The target is a Bacillales protein annotated as a group-specific protein, and the sequence used here may be a single domain of it. The binding site lies on a set of β-strands and their adjoining loops.

Target sequence: MATWTFSLMITNATDRELEVFHKERTWGIWNTEDIEGKEPMNVPPNTTIQALGIKASTGPNGYECSCSWRDKVPPGEKSYGTISLSLDVPQKSQNRAECLADHQFHIDSWEKLPEKGHNFVRSIIVTNKNS

The binder is a nanobody of 124 residues, which starts as: QVQLVETGGGLVQPGGSLRLSCTASGFTGNFYIMNWVRQAPGKGLEWLSLIFSWNGATSYADSVKGRFTISRDNAKNTLYLQMNSLQPDDTAVYFCARGRGYNPLDPLLYLDHWGQGTQVTVSS

In silico complex, binder last:
């Protein structure tokens, strides 16, 4: 029985680590790096990794979560901002997903989820607008 | 268990071409980065190229850019390295390797599975 999954690859094209700042799993199981239970990861500077994975708790079932990353700020400096994912892939109703950046961060390559379907891979590039 | 097996190495004259293959098995995830790396006699490891499994994007070391081409056949689960305009300095053992991430300042950092390597010798 196939399990429905979502994976987010993040390329952190900035000079600061992206740290998980907030995470919430409303439905489903974390599955980062295809490891059951593995929570979303920090993303080192200049690094591409799978930062978040989530799967249905059983077979073809829904999943729902949110996660935010914030830069690790050096002493005396200001934050670049926050990157946020909000994701709802229900069993029967429409999919909803948002991936947003604020302040100095910019997200490239985010593609909206289609209304139907349950298995997704997304890849984003995070940049600093001043770079 | 993840296994990577390289084939296609051999002896070639300067200016010649070779195509290396890497057959992968035992992968349990859908998101990985395939790499070619070489080790010349008495030297350290040199990262050459990668391809992302999820979108097919590639990157190359400056030393091989324009001469080497990485590609893959998803149906055969096989990675390729087409090497053209080979020179004696390309003589090395060539490895394929799987990674869970990539950092261009240390491209070997996230490599977690390696093949046995295949010898390429460029000699007149």
């Amino acid at each position: 029985m196939a399990t429905w999954t979502f994976s987010l690859m993040i390329t952190n094209a900035t000079d600061r680590e992206l740290e998980v700042f907030h995470k919430e799993r409303t439905w489903g199981i974390w599955n980062t790096e295809d490891i059951e239970g593995k929570e979303p990861m920090n993303v080192p500077p200049n690094t591409t990794i799978q930062a978040l994975g989530i799967k249905a708790s059983t077979g073809p079932n829904g999943y729902e979560c949110s996660c935010s990353w914030r830069d690790k700020v050096p002493p005396g400096e200001k934050s670049y901002g926050t990157i946020s994912l909000s994701l709802d892939v229900p069993q029967k109703s429409q999919n909803r997903a948002e991936c947003l950046a604020d302040h100095q961060f910019h997200i490239d390559s985010w593609e909206k989820l289609p209304e139907k379907g349950h298995n997704f891979v997304r890849s984003i590039i995070v940049t600093n607008k001043n770079s | 268990q993840v296994q990577l097996v390289e084939t296609g190495g051999g002896l070639v004259q300067p200016g010649g071409s070779l195509r290396l293959s890497c057959t992968a098995s035992g992968f349990t995830g859908n998101f990985y980065i395939m790499n070619w790396v070489r080790q010349a006699p008495g030297k350290g490891l040199e990262w050459l190229s990668l391809i992302f499994s999820w979108n097919g994007a590639t990157s190359y070391a400056d030393s091989v850019k324009g001469r080497f081409t990485i590609s893959r056949d998803n149906a055969k689960n096989t990675l390729y390295l087409q090497m053209n305009s080979l020179q004696p300095d390309d003589t090395a053992v060539y490895f394929c390797a799987r990674g869970r991430g990539y950092n261009p300042l240390d491209p070997l950092l996230y490599l977690d599975h390696w093949g046995q390597g295949t010898q390429v010798t460029v000699s007149s």

Residues are numbered sequentially along each chain, not by an antibody scheme. All structures and outcomes described here are computed predictions, judged at the interface, and none is measured.

At the outset, binder F31 in CDR1 lies against target S7, M9 and V121. In CDR2, F52 and W54 both rest on target T48, and W54 also meets target M9 and hydrogen-bonds to target S123. In CDR3, R100 forms a salt bridge with target E33, Y102 pairs its backbone with that of target T48, and N103 and Y110 engage target T47. Each trial alters the best design so far, called the template.

The first trial modifies the binder through two CDR3 swaps, R to S at position 100 and G to R at position 101, and its predicted affinity falls sharply. In the template, R100 pairs with target E33, while G101 just grazes target T48 and I49. The variant cannot be placed on the target with confidence, so its contacts are unknown. Losing the salt bridge, crowding the glycine's position, or both could be responsible.

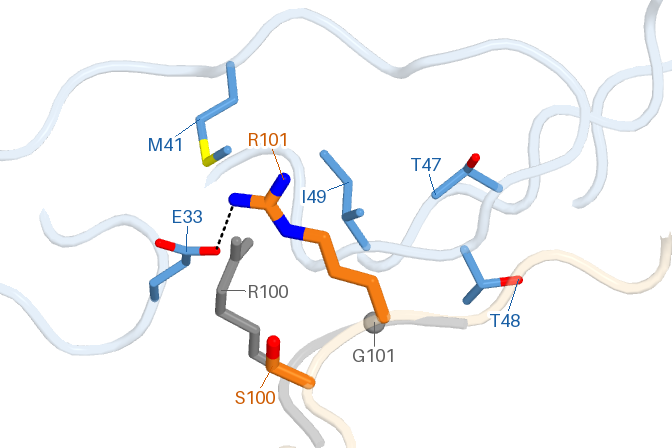
R to S at position 100 and G to R at position 101, with old side chains in gray, new ones in orange, and target E33, M41, T47, T48 and I49 in blue. The close-ups each come from a single predicted structure, whose polar contacts are dashed; the discussion ignores those that don't recur across predictions.

Following a swap of G to Y at position 101 alone, the target is expected to be bound less well than by the template. The tyrosine hydrogen-bonds to target E33 and lies against target E33, M41 and I49, and binder F31 gains contact with target D34 and Q50. However, binder F52 leaves target T48, and the hydrogen bonds from W54 to target S123 and from N103 to target T47 disappear. The ring seems to fit only by shifting the binder off its established contacts.

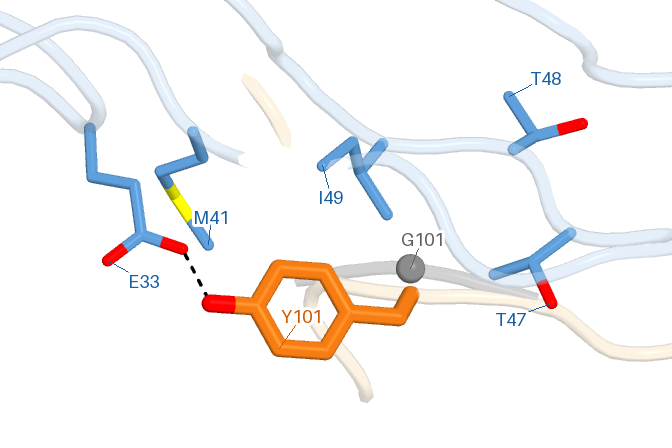
G to Y at position 101, with target E33, M41, T47, T48 and I49.

Predicted affinity after a swap of Y to T at position 102 is essentially unchanged. Either residue makes the same backbone hydrogen bond with target T48, an interaction that needs no aromatic ring. The template keeps its tyrosine.

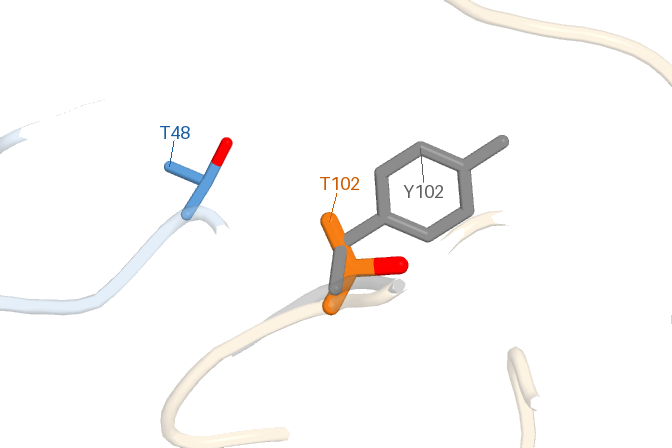
Y to T at position 102, beside target T48.

In the variant combining W to F at position 54 with G to R at position 101, the modelled interaction is greatly weakened. No reliable binding arrangement emerges. Phenylalanine lacks the ring NH that tryptophan can offer target S123, and it has less surface for target M9 and T48. The swaps cannot be separated, but both variants with R101 fare very badly, which suggests that a long, charged side chain is unwelcome there.

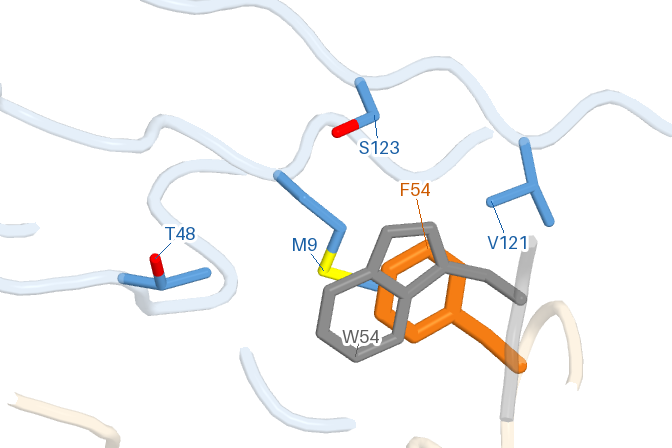
W to F at position 54, with target M9, T48, V121 and S123.

The variant with P to L at position 104, in CDR3, should bind more tightly than the template, according to the prediction. Proline only brushes target N46, whereas leucine forms a backbone-to-backbone hydrogen bond with it. Proline has no amide hydrogen and restricts the chain's shape, so replacing it plausibly lets the loop pair further along the target strand. This variant becomes the template.

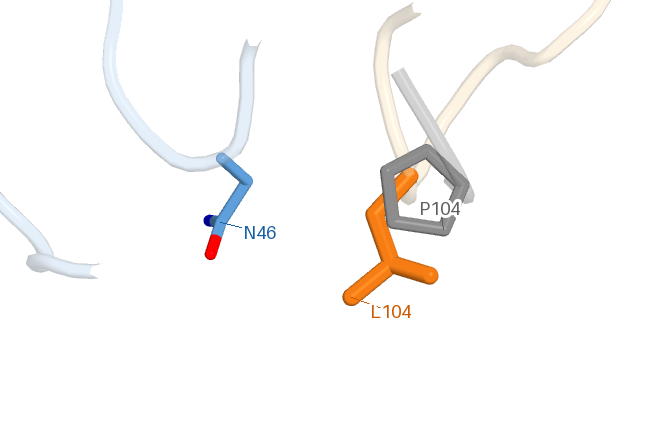
P to L at position 104, beside target N46.

With a swap of F to P at position 52, in CDR2, computed affinity falls. The phenylalanine ring covers target T48, but proline makes no lasting contact with the target. New packing of binder Y102 on target T48, and of binder L104 and L105 on target N46, does not compensate. The cost may come from the missing ring or from proline's strain on the backbone.

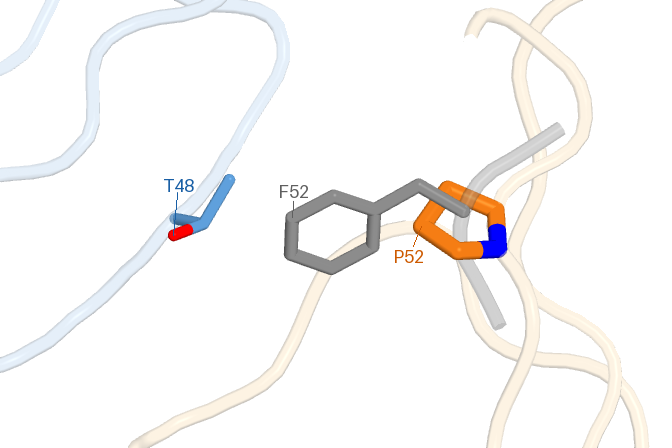
F to P at position 52, beside target T48.

Following a swap of N to S at position 30, in CDR1, the target is predicted to be bound about as well as before. Both small polar residues make a backbone hydrogen bond to target D34, so the interface has little reason to change. The swap is not carried forward.

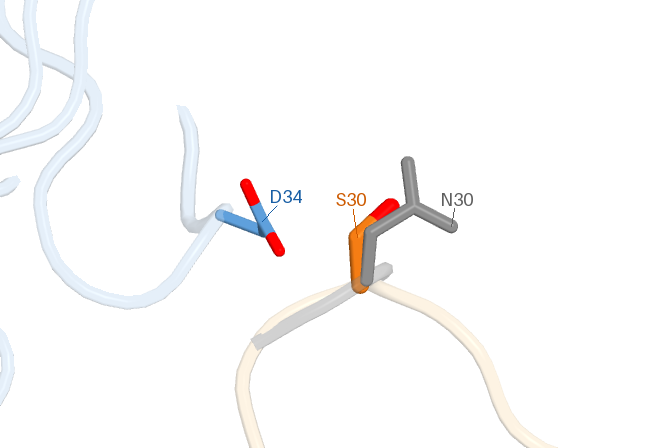
N to S at position 30, beside target D34.

Modelled affinity after the joint swaps of Y to T at position 102 and L to F at position 104 is improved. The backbone bonds to target T48 and N46 persist, and the new ring settles against target T11 and N46. Binder F31 also gains contact with target Q50, and binder L105 with target N46. The added packing is a possible explanation, but this trial alone cannot divide the credit. Both swaps enter the template.

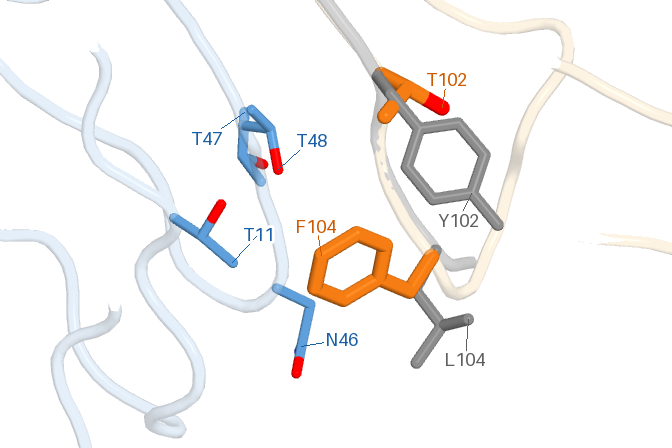
Y to T at position 102 and L to F at position 104, with target T11, N46, T47 and T48.

In the variant with N to G at position 30 and G to T at position 101, the predicted interaction is weakened. G30 loses the backbone bond to target D34, while T101 only skims target T47, T48 and I49. Binder F31 also leaves target D34, and binder N103 loses its hydrogen bonds to target T47 and the backbone of target P45. A looser CDR1 and a CDR3 displaced by the branched threonine could each contribute.

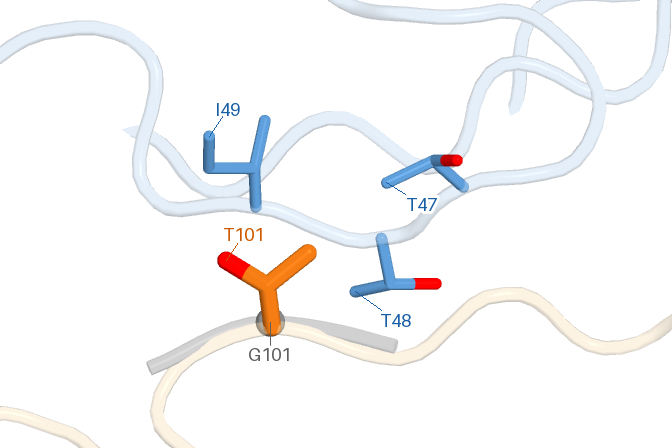
G to T at position 101, with target T47, T48 and I49.

The variant with N to R at position 30 is expected to bind more tightly than the template. Arginine keeps the backbone bond to target D34, adds a salt bridge with that residue and hydrogen-bonds to target T5. Its length and positive charge probably let it use an acidic partner that neither asparagine nor serine can pair with ionically. Meanwhile, binder F104 shifts from target T11 to target A13. R30 is carried forward.

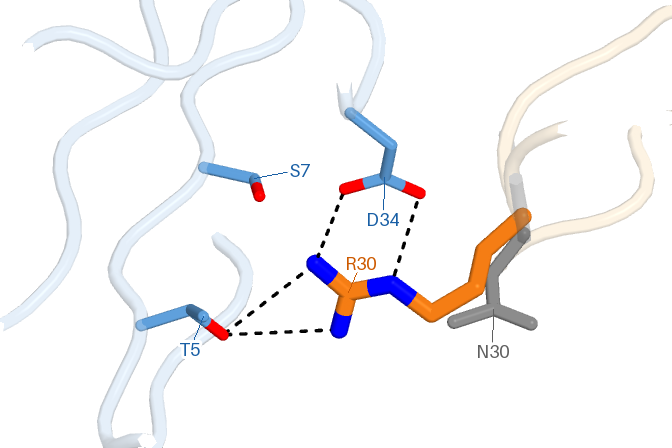
N to R at position 30, with target T5, S7 and D34.

When the binder is modified through F to S at position 104, its predicted affinity holds steady. Serine gives up the ring's contacts with target A13 and N46 but keeps the backbone bond to the latter. That bond therefore appears to matter more than side-chain packing here. The template retains F104.

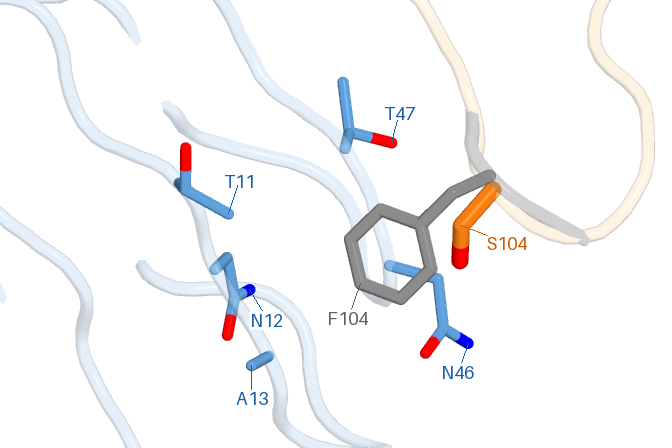
F to S at position 104, with target T11, N12, A13, N46 and T47.

Following a swap of T to Y at position 102, which restores the starting residue, the target is predicted to be bound less well. The backbone bond to target T48 is present either way, so the contacts do not explain the loss. Since the two residues are interchangeable in the starting design, threonine's advantage seems to depend on the swaps adopted since, and it may have contributed to the earlier joint gain.

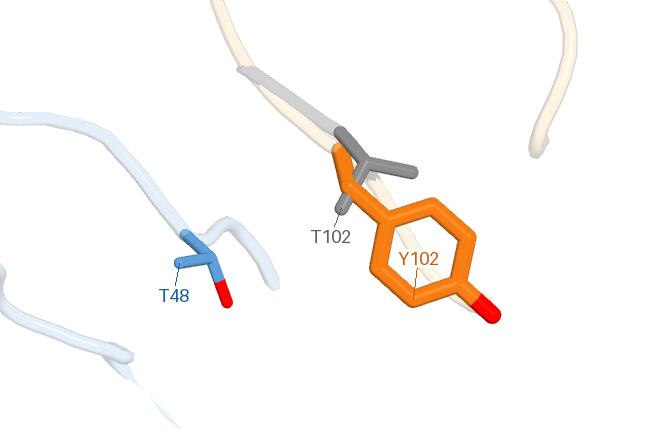
T to Y at position 102, beside target T48.

Computed affinity after T to S at position 102 together with L to F at position 105 is reduced. Serine keeps the backbone bond to target T48, and phenylalanine rests on target N46 as leucine does. Between them, however, binder N103 loses its packing on target N46, and binder F104 leaves target A13. Either swap might unsettle the seating of the loop.

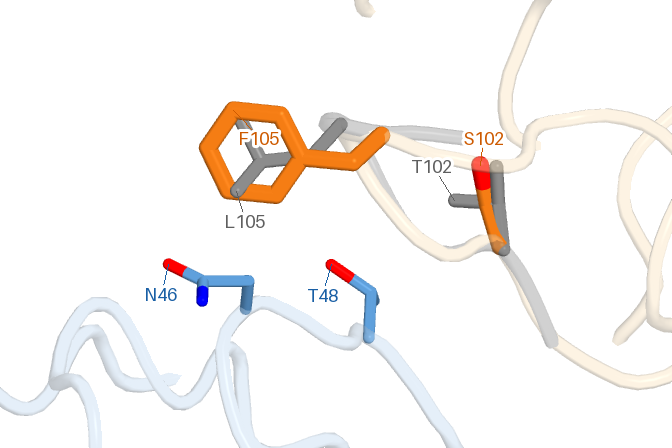
T to S at position 102 and L to F at position 105, with target N46 and T48.

In the variant with A to G at position 57, the modelled interaction is preserved. Neither residue at this CDR2 position stays in contact with the target, which is consistent with the methyl group being dispensable. The template is left as it is.

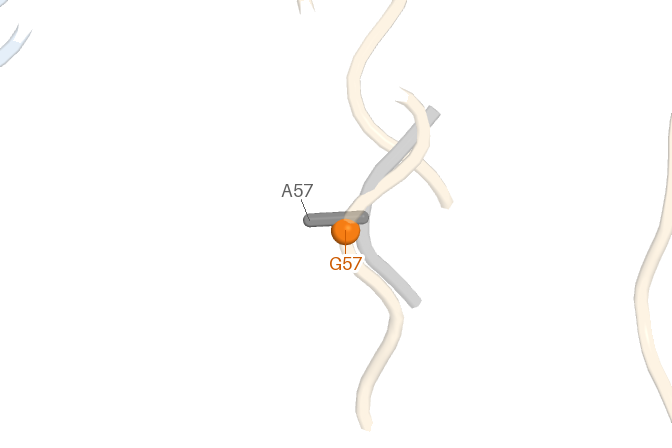
A to G at position 57, with no target residue near enough to be drawn.

The variant with F to Q at position 104 is predicted to bind about as well as the template. Like serine, glutamine loses the packing on target A13 and N46 while keeping the backbone bond. Aromatic, small polar and longer polar residues thus all serve, again pointing to the main chain. F104 stays.

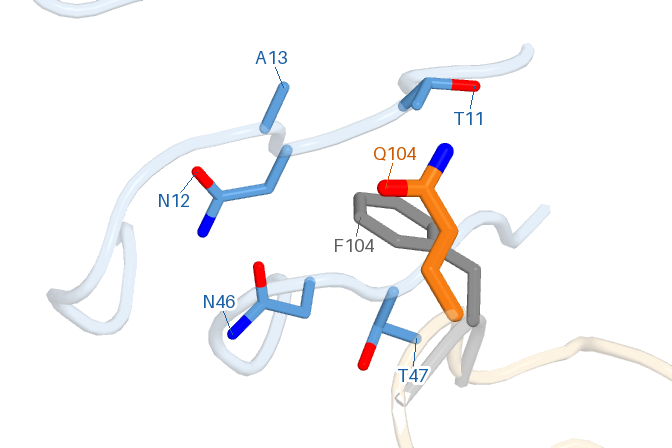
F to Q at position 104, with target T11, N12, A13, N46 and T47.

The best design overall carries N to R at position 30, Y to T at position 102 and P to F at position 104. It is predicted to bind far better than the starting design, and its interface is modelled with confidence.

Final sequence: QVQLVETGGGLVQPGGSLRLSCTASGFTGRFYIMNWVRQAPGKGLEWLSLIFSWNGATSYADSVKGRFTISRDNAKNTLYLQMNSLQPDDTAVYFCARGRGTNFLDPLLYLDHWGQGTQVTVSS

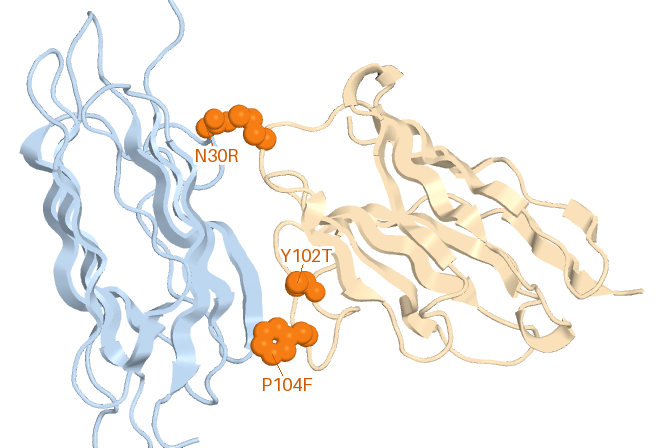
The final complex, with the target in pale blue, the binder in pale orange and the side chains that differ from the start as orange spheres.

Taken together, the predictions favor a binder whose CDR3 runs along the target strand from N46 to T48, held by backbone hydrogen bonds from binder positions 102 and 104. Position 104 accepts phenylalanine, serine or glutamine but is better without proline, while position 102 prefers threonine to tyrosine in the final setting. Binder N103 adds hydrogen bonds to target P45 and T47, and binder L105 and Y110 supply packing. Outside CDR3, the favored design has arginine at position 30, opposite target D34, and aromatic residues at positions 31, 52 and 54, covering the surface around target M9 and T48.

The predictions argue against proline at position 52 and against combining serine at 102 with phenylalanine at 105. They also favor keeping glycine at binder position 101: every variant that replaces it fares worse, although only tyrosine is tested alone.